# Side-chain preferences of a minibinder against thiamine-phosphate synthase

Target, thiamine-phosphate synthase from Lacticaseibacillus paracasei: MNATDLKLYLVTHRYDDNEATFLAKIAAACENSVTMVQLREKMLSTRAYFELAQRVKLITDRYQIPLIIDDRVDICLAVDAAGVHIGDDELPVAMTRQLIGPDKVLGVSTKTVETAVAAVAAGADYLGVGAIFPTQTKANAAVTPIATLKAITAQVAVPVVAIGGVKEANLATFKDTGIAGVAIVSEIMQAPDIAHKVQALRTKLKAVLPNDR

Starting design, a 90-residue minibinder: SLEDRWEEFRRRLRERLEEAGEEDLLNQLELAFDYAFKFVLENEDRGVTRDEVYEAFEYGLGAVKIPGRNEKKLEIIEYLLEIFLDIILR

Here is the predicted structure of the unmutated complex.
Amino acid sequence: MNATDLKLYLVTHRYDDNEATFLAKIAAACENSVTMVQLREKMLSTRAYFELAQRVKLITDRYQIPLIIDDRVDICLAVDAAGVHIGDDELPVAMTRQLIGPDKVLGVSTKTVETAVAAVAAGADYLGVGAIFPTQTKANAAVTPIATLKAITAQVAVPVVAIGGVKEANLATFKDTGIAGVAIVSEIMQAPDIAHKVQALRTKLKAVLPNDR
Amino acid sequence: SLEDRWEEFRRRLRERLEEAGEEDLLNQLELAFDYAFKFVLENEDRGVTRDEVYEAFEYGLGAVKIPGRNEKKLEIIEYLLEIFLDIILR
């Protein structure tokens, strides 16, 4: 897994979209060069999630963009996704690594330097740190201070993605924080013009992230 | 107690890094050794072997950035690891 794959990381949310609209949004984001996609569904049956993941993977494969499955190791393996992303309520990091093998990408949500180091030691390939800003996407998420984000990026040996309330308007906050990229949900998934929004985000990230050439 | 031993090791760690002029490693090495210490603490009831703690430390060390790795830093880390094992598993 290359750290540049994390630069502009789409995390999906269905909202009230029908499937055709949902897939079209993902395709538009991929066409405009998001660098990674996480399929995030919390309420689907296993069969429905699997079938949706297959359709999303056809899109991400078309654009050669890695697909990450939120939480579900079984779905990741069944559709041969690039990897999984897990949080505190999922299997332990080491167990997840054991189940997915050495080659799949493993992302882990962390909020402190201590848990960040432990997640990497247990097999994480990247960390998601947040929520950085208030967000309704994950209603009970405590805000993670920028100072904590900086402390994590300074200490851990893997790339870090900032997540939670990230929008075009607040990207400048991340200058000199050491992050590899940002994960974005509503700013992309609810944009009236996804192509334009992704292009604007990419342009602004060039000014914010180091070595984004 | 194990926590008393951890604090004893932390003093030795700081002293050795100051002596060697490598104070910049303190935060990273404390994090790596803390990972190994927590492994010992979580497995206190069954006990742990010296090799298991060594391996836990190697995982913790791999998780942190070590600026400018060289032979001097590796020798210091190996020395500190032997002290850690001696103190914690005493």

The site comprises a largely nonpolar helical surface of the target (Val113, Glu114, Val117, Ala118 and Val120 to Ala122) and a neighbouring stretch, Thr153 to Ala157, where a helix runs into a loop. The binder faces it with helices 2 and 3 and the loop after helix 3. Every substitution is in the binder, and residues numbered above 100 belong to the target. All structures and binding outcomes here are computed predictions rather than measurements. Each trial modifies the running best, initially the starting design, and is compared with it.

## 1. Q28S/A63F/V64S

The Q28S/A63F/V64S variant is predicted to bind far worse. In the starting binder, Gln28 hydrogen-bonds to target Gln155, Val64 rests on Val117, and Ala63 fits against Val117, Val120 and Ala121. The variant cannot be placed reliably on the target. Crowding by phenylalanine is plausible, but the three effects cannot be separated.

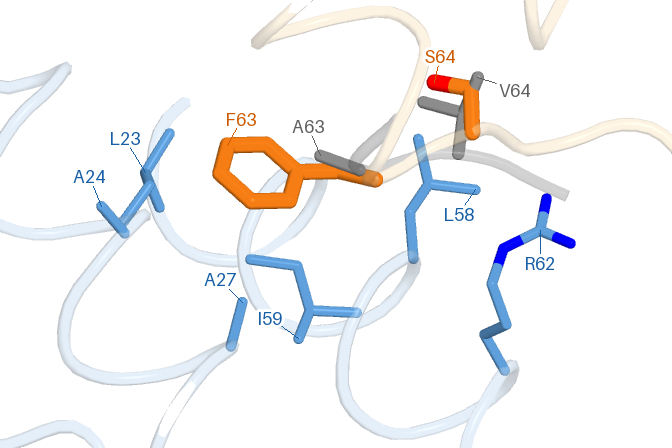
A63F and V64S, with the old binder laid onto the new pose, old side chains in gray, new ones in orange, and target Leu23, Ala24, Ala27, Leu58, Ile59 and Arg62 in blue. Dashes in these pictures mark polar contacts in a single prediction; the text goes by what most predictions agree on, which may be fewer bonds.

## 2. N27I/D34K/Y59K

Predicted binding with N27I/D34K/Y59K improves, and this variant becomes the running best. On binder helix 2, Asp34 holds a negative charge near target Glu114, whereas Lys34 packs against that glutamate and forms a salt bridge. Binder positions 27 and 59 keep their contacts, and Lys38 stops packing against Glu114. Exchanging repulsion for attraction is the likeliest explanation, although D34K is not tested alone.

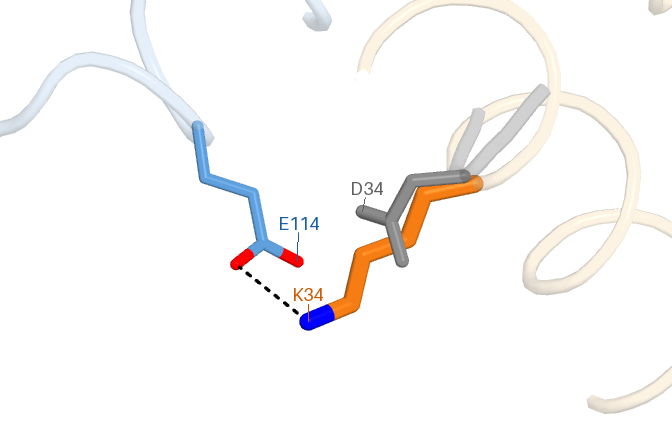
D34K beside target Glu114.

## 3. Y35F/K59Q/V64I

In the model's view, Y35F/K59Q/V64I is a large loss for binding. Binder Phe35 still meets Ala118 and Ala121, and Ile64 still meets Val117, but Gln59 only grazes Ala121. Binder Leu31 also loses Val117, so the larger isoleucine may be disturbing the fit around that target valine.

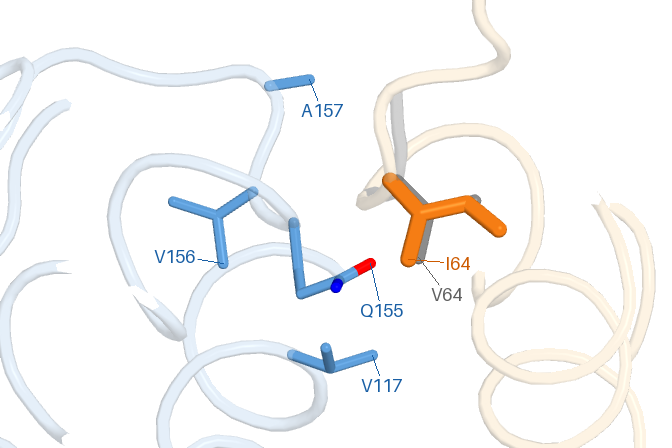
V64I with target Val117, Gln155, Val156 and Ala157.

## 4. L13R/L31F/Y35F

What L13R/L31F/Y35F does is sharply reduce predicted binding. Binder Leu31 spans Val113, Val117 and Gln155; phenylalanine keeps both valines but trades Gln155 for Glu114. Phe35 retains the tyrosine's partners, and position 13, on helix 1, has no stable target contact. Extra bulk at 31, the missing hydroxyl at 35 and a fold disturbed by arginine could each contribute.

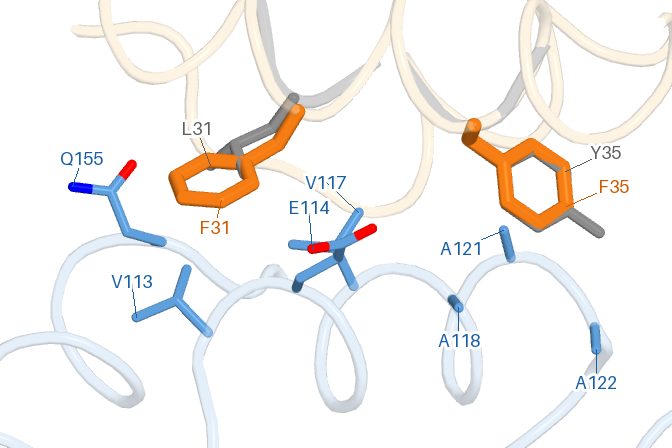
L31F and Y35F with target Val113, Glu114, Val117, Ala118, Ala121 and Gln155.

## 5. Y35F/K38D/K65R

If Y35F/K38D/K65R is introduced, the predicted verdict for binding is impairment. Binder Asp38 replaces a salt bridge to Glu114 with a like-charge pairing, and Lys34 no longer packs there. Arg65 adds a hydrogen bond to the Val156 backbone but gives up the lysine's packing, while Phe35 sits as tyrosine does. Repulsion is a reasonable suspect, though not the only one.

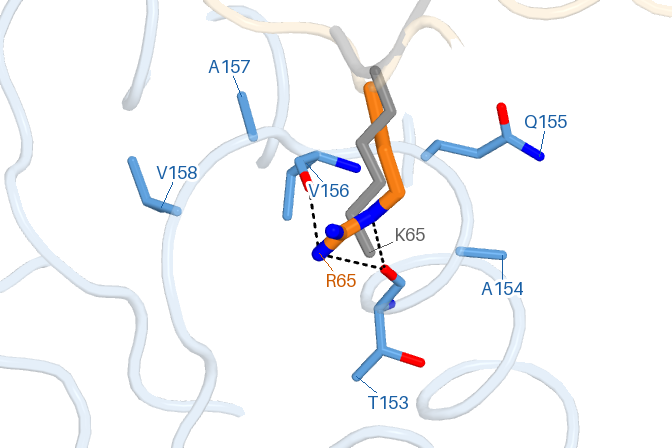
K65R with target residues Thr153 to Val158.

## 6. K65N

For K65N, the model expects binding to hold. In the binder loop, Lys65 lies along Gln155 and Val156 and hydrogen-bonds to the Thr153 backbone. Asparagine loses these contacts but preserves the main-chain hydrogen bond with Gln155, suggesting that the long side chain is dispensable. The running best keeps lysine.

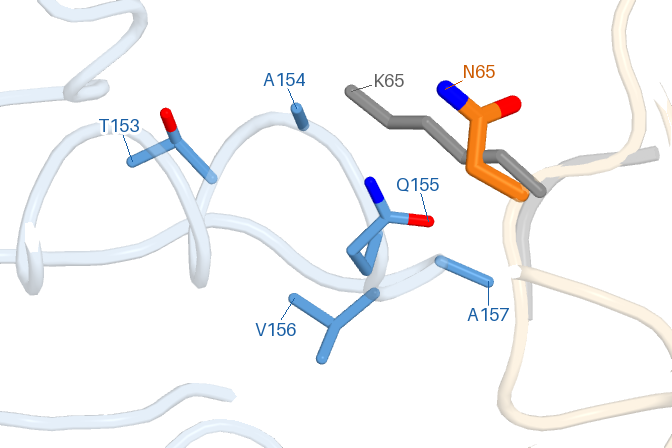
K65N with target residues Thr153 to Ala157.

## 7. R46D

The R46D variant is predicted to bind about equally well and is not carried forward. Position 46, on binder helix 2, makes no lasting target contact with either side chain. The salt bridge from binder Lys38 to Glu114 disappears, which suggests that it adds little when Lys34 is present.

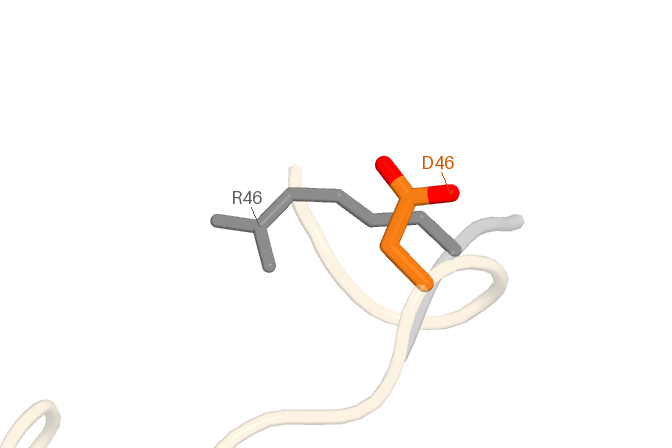
R46D, with no target residue close enough to be drawn.

## 8. Q28Y/Y35M

Modelled binding with Q28Y/Y35M worsens. Binder Tyr28 leans on Gln155 in place of the glutamine's hydrogen bond, and Met35 keeps Ala118 but shifts from Ala121 to Val117. Binder Leu31 loses Val117, and Lys65 its packing against Gln155. A flexible methionine may cover the two target alanines less well than a flat ring.

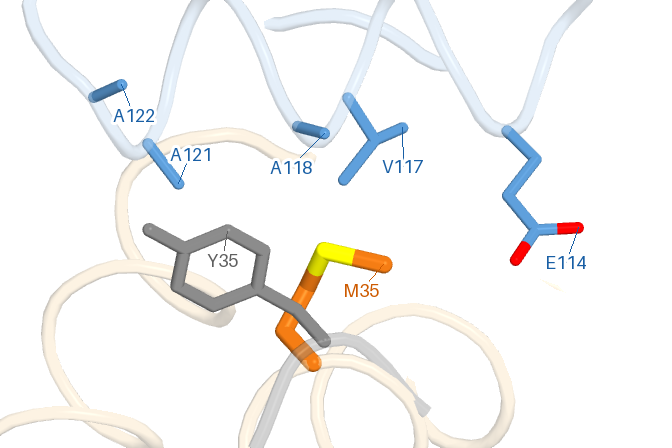
Y35M with target Glu114, Val117, Ala118, Ala121 and Ala122.

## 9. Q28P/Y54R

As modelled, Q28P/Y54R is a gain for binding, and both substitutions enter the running best. Binder Pro28 gives up the hydrogen bond to Gln155 and hardly reaches that residue. Position 54, on helix 3, has no persistent target contact before or after. The contacts do not explain the gain.

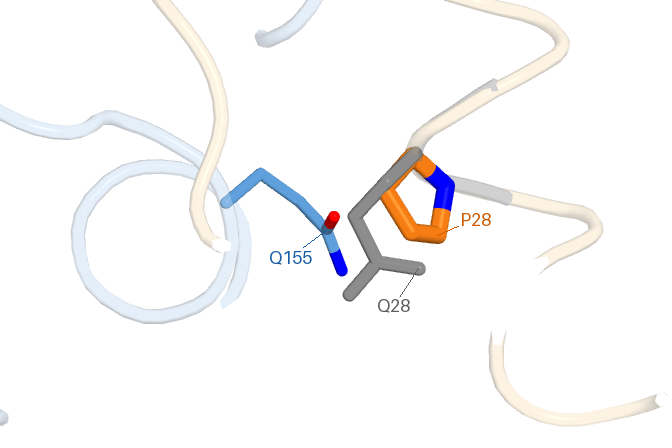
Q28P beside target Gln155.

## 10. I27D/G60A

The computed effect of I27D/G60A is to reduce binding. In the running best, binder Ile27 now packs against Gln155, a contact that aspartate largely loses. Ala60, on helix 3, brushes Val117 and Ala121, while nearby Ala63 loses Val117. Either the lost nonpolar surface at 27 or a methyl group wedging the helices apart could be responsible.

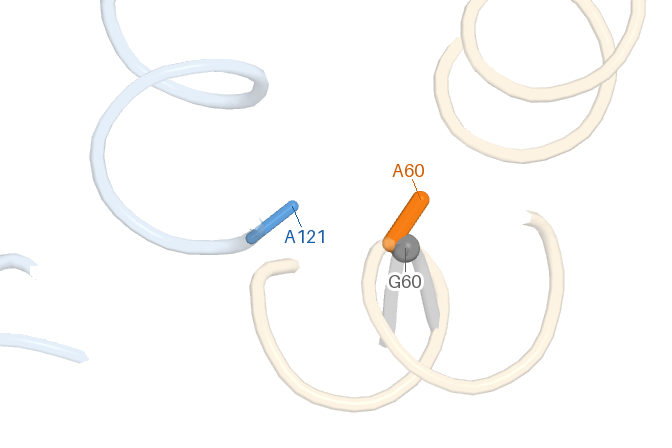
G60A beside target Ala121.

## 11. I27L/G62M

With I27L/G62M introduced, the predicted verdict is essentially no change, and the running best stands. Binder Leu27 rests on Gln155 as isoleucine does, consistent with their similar size and chemistry. Met62, like the glycine it replaces, scarcely meets Ala157. An added contact between binder Leu31 and Glu114 brings no evident benefit.

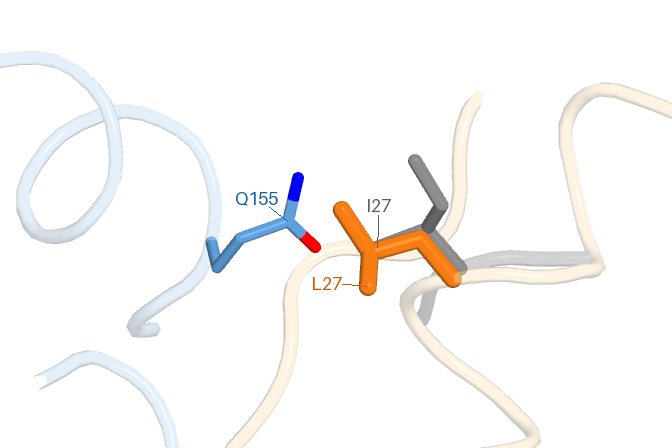
I27L beside target Gln155.

## 12. R5K/L31S/K59L

For R5K/L31S/K59L, the model expects binding to fall steeply. Binder Ser31 offers a hydrogen bond to Gln155 in place of leucine's packing across Val113, Val117 and Gln155. Leu59 makes only marginal contact with Ala121, Lys34 and Lys65 both lose packing, and position 5 stays outside the interface. Uncovering the target valines is probably the main cost, though L31S is not isolated.

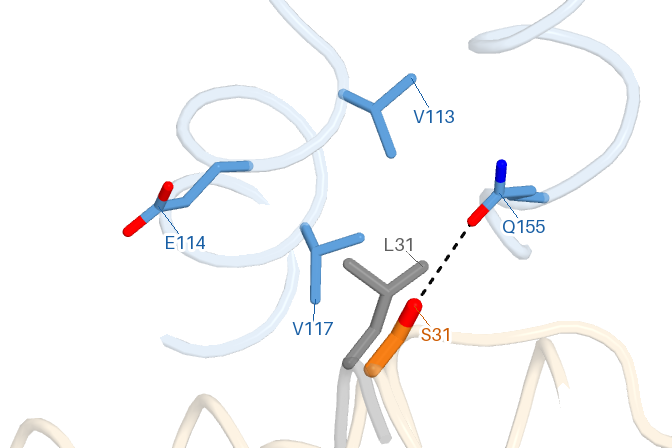
L31S with target Val113, Glu114, Val117 and Gln155.

## 13. A63W

The A63W variant is expected to bind far worse. At the end of binder helix 3, Ala63 nestles among Val117, Val120 and Ala121 while its backbone hydrogen-bonds to that of Ala157. With tryptophan, no dependable binding pose emerges. The indole ring presumably cannot fit a space suited to a methyl group.

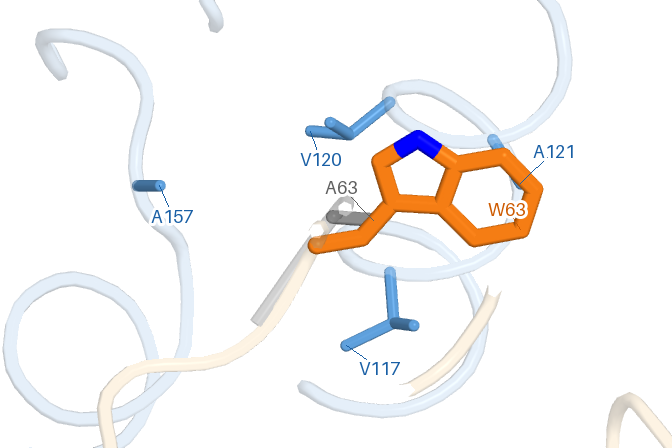
A63W with target Val117, Val120, Ala121 and Ala157.

## 14. V64L/K65N

Predicted binding with V64L/K65N worsens greatly. Binder Val64 sits on Val117, whereas Leu64 contacts Gln155 instead. Asn65 keeps the main-chain bond to Gln155 and gains a hydrogen bond to the Val156 backbone. Because K65N alone is neutral in the earlier background of trial 6, the longer, differently branched leucine is the probable cause.

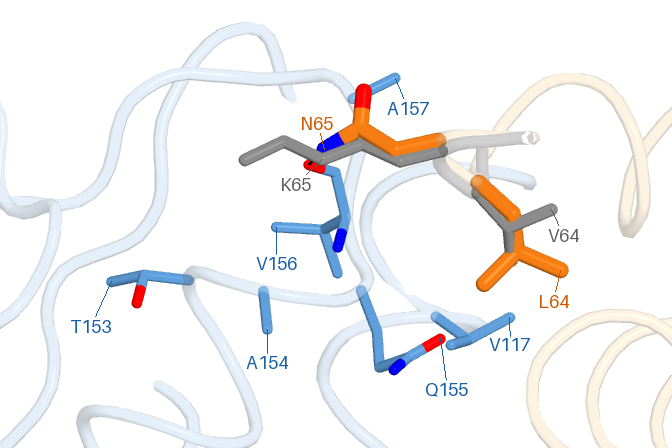
V64L and K65N with target Val117 and Thr153 to Ala157.

## 15. L74D

By the model's estimate, L74D is a slight gain for binding, and it joins the running best. Position 74 lies on binder helix 4, where neither leucine nor aspartate consistently touches the target. The contacts offer no reason for this small difference.

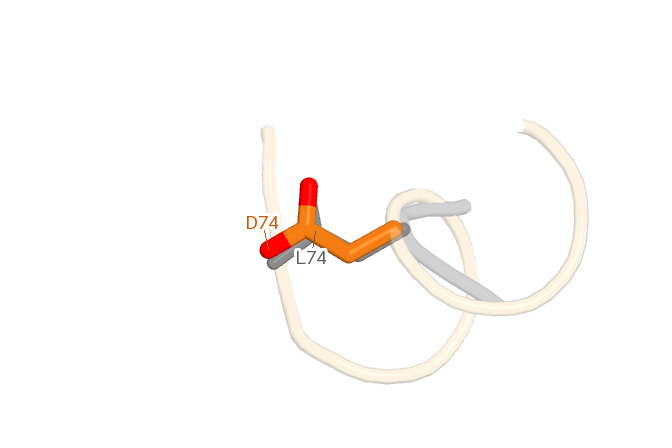
L74D, with no target residue near enough to be shown.

## 16. P28K/Y35L

What P28K/Y35L does in the model is reduce binding. Binder Lys28 gains hydrogen bonds to Gln155 and the Ala154 backbone, but Ile27 and Lys65 stop packing against Gln155. Leu35 shifts from Ala121 to Val117, and Leu31 from Val117 to Glu114. The resemblance to trial 8 suggests that an aliphatic residue at 35 competes with Leu31 for the target valine.

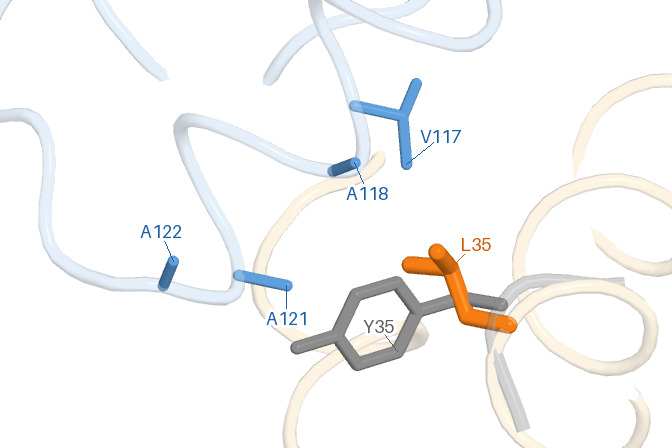
Y35L with target Val117, Ala118, Ala121 and Ala122.

## 17. A63Y

If A63Y is introduced, the computed verdict for binding is severe impairment. The close fit of binder Ala63 against Val117, Val120 and Ala121 gives way to a complex that cannot be modelled with confidence. Tyrosine thus behaves like tryptophan, supporting the inference that this position has no room for an aromatic ring.

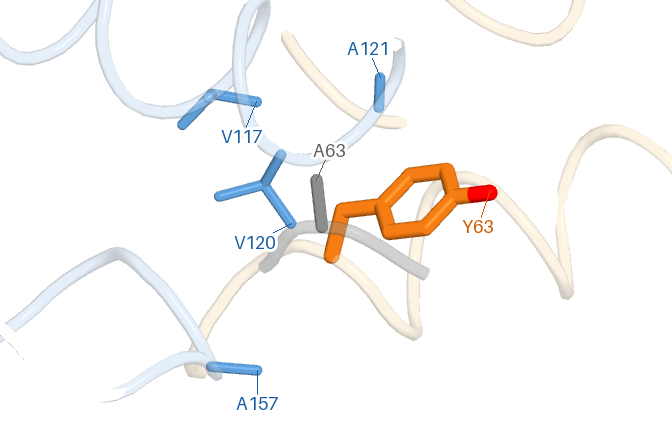
A63Y with target Val117, Val120, Ala121 and Ala157.

## 18. Y35D

For Y35D, the model expects binding to fall sharply. Binder Asp35 reaches Ala118 but not Ala121, and Ile27 loses its contact with Gln155. A short, charged side chain probably suits this patch poorly, since it covers less nonpolar surface and alanine methyl groups cannot replace the water around a carboxylate.

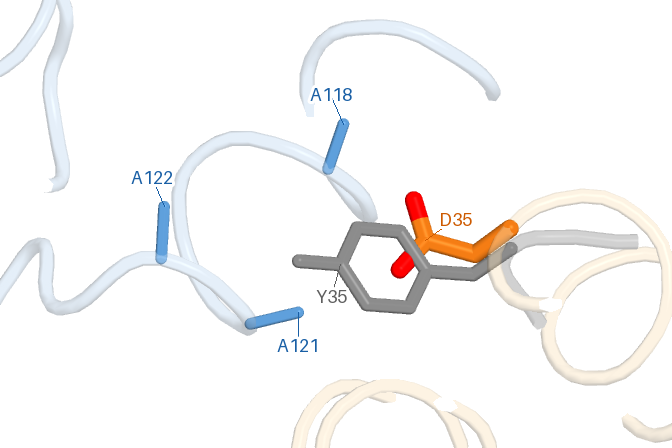
Y35D with target Ala118, Ala121 and Ala122.

## 19. Y35F

The Y35F variant is predicted to bind worse. Binder Phe35 covers Ala118 and Ala121 just as tyrosine does, and the only new feature is that binder Lys65 lies near the similarly charged target Arg213. The hydroxyl appears to matter, although it shows no hydrogen bond to the target that would explain why. Its removal may also contribute to the losses in trials 3, 4 and 5.

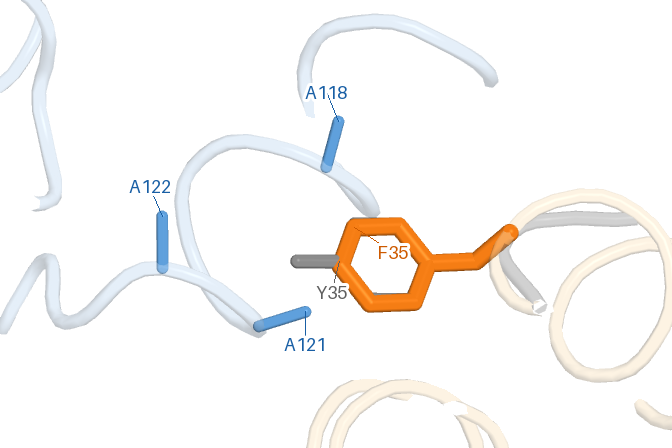
Y35F with target Ala118, Ala121 and Ala122.

## The resulting design and the preferences of the site

The overall best is the variant from trial 15: SLEDRWEEFRRRLRERLEEAGEEDLLIPLELAFKYAFKFVLENEDRGVTRDEVREAFEKGLGAVKIPGRNEKKDEIIEYLLEIFLDIILR

It carries N27I/Q28P/D34K/Y54R/Y59K/L74D, has a confidently modelled interface, and is predicted to bind far better than the starting design.

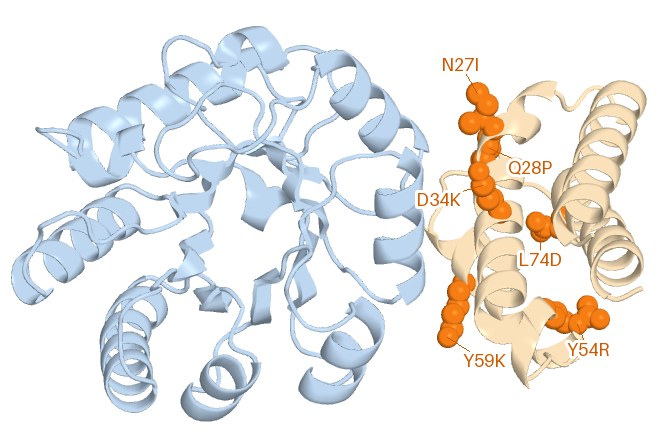
The whole final complex, with the target in pale blue, the binder in pale orange, and side chains that differ from the start as orange spheres.

The predictions favor closely sized nonpolar side chains around target Val117: leucine at binder position 31, alanine at 63 and valine at 64. The evidence is direct for 63 and rests on combined substitutions for the other two. Over target Ala118 and Ala121, they favor tyrosine at 35, as every variant that replaces it fares worse.

Around this core, the favored design places lysine at 34 opposite target Glu114, lysine at 59 against Ala121, and isoleucine at 27 against Gln155, where leucine appears to serve as well. The binder backbone at 63 and 65 hydrogen-bonds to target Ala157 and Gln155, and position 65 accepts asparagine as well as lysine. Side-chain hydrogen bonds from position 28 appear unnecessary.

The predictions argue most clearly against aromatic residues at 63 and aspartate at 35. With less certainty, they also disfavor acidic residues facing Glu114, a bulky ring or small polar residue at 31, and enlarging Val64 to leucine or isoleucine.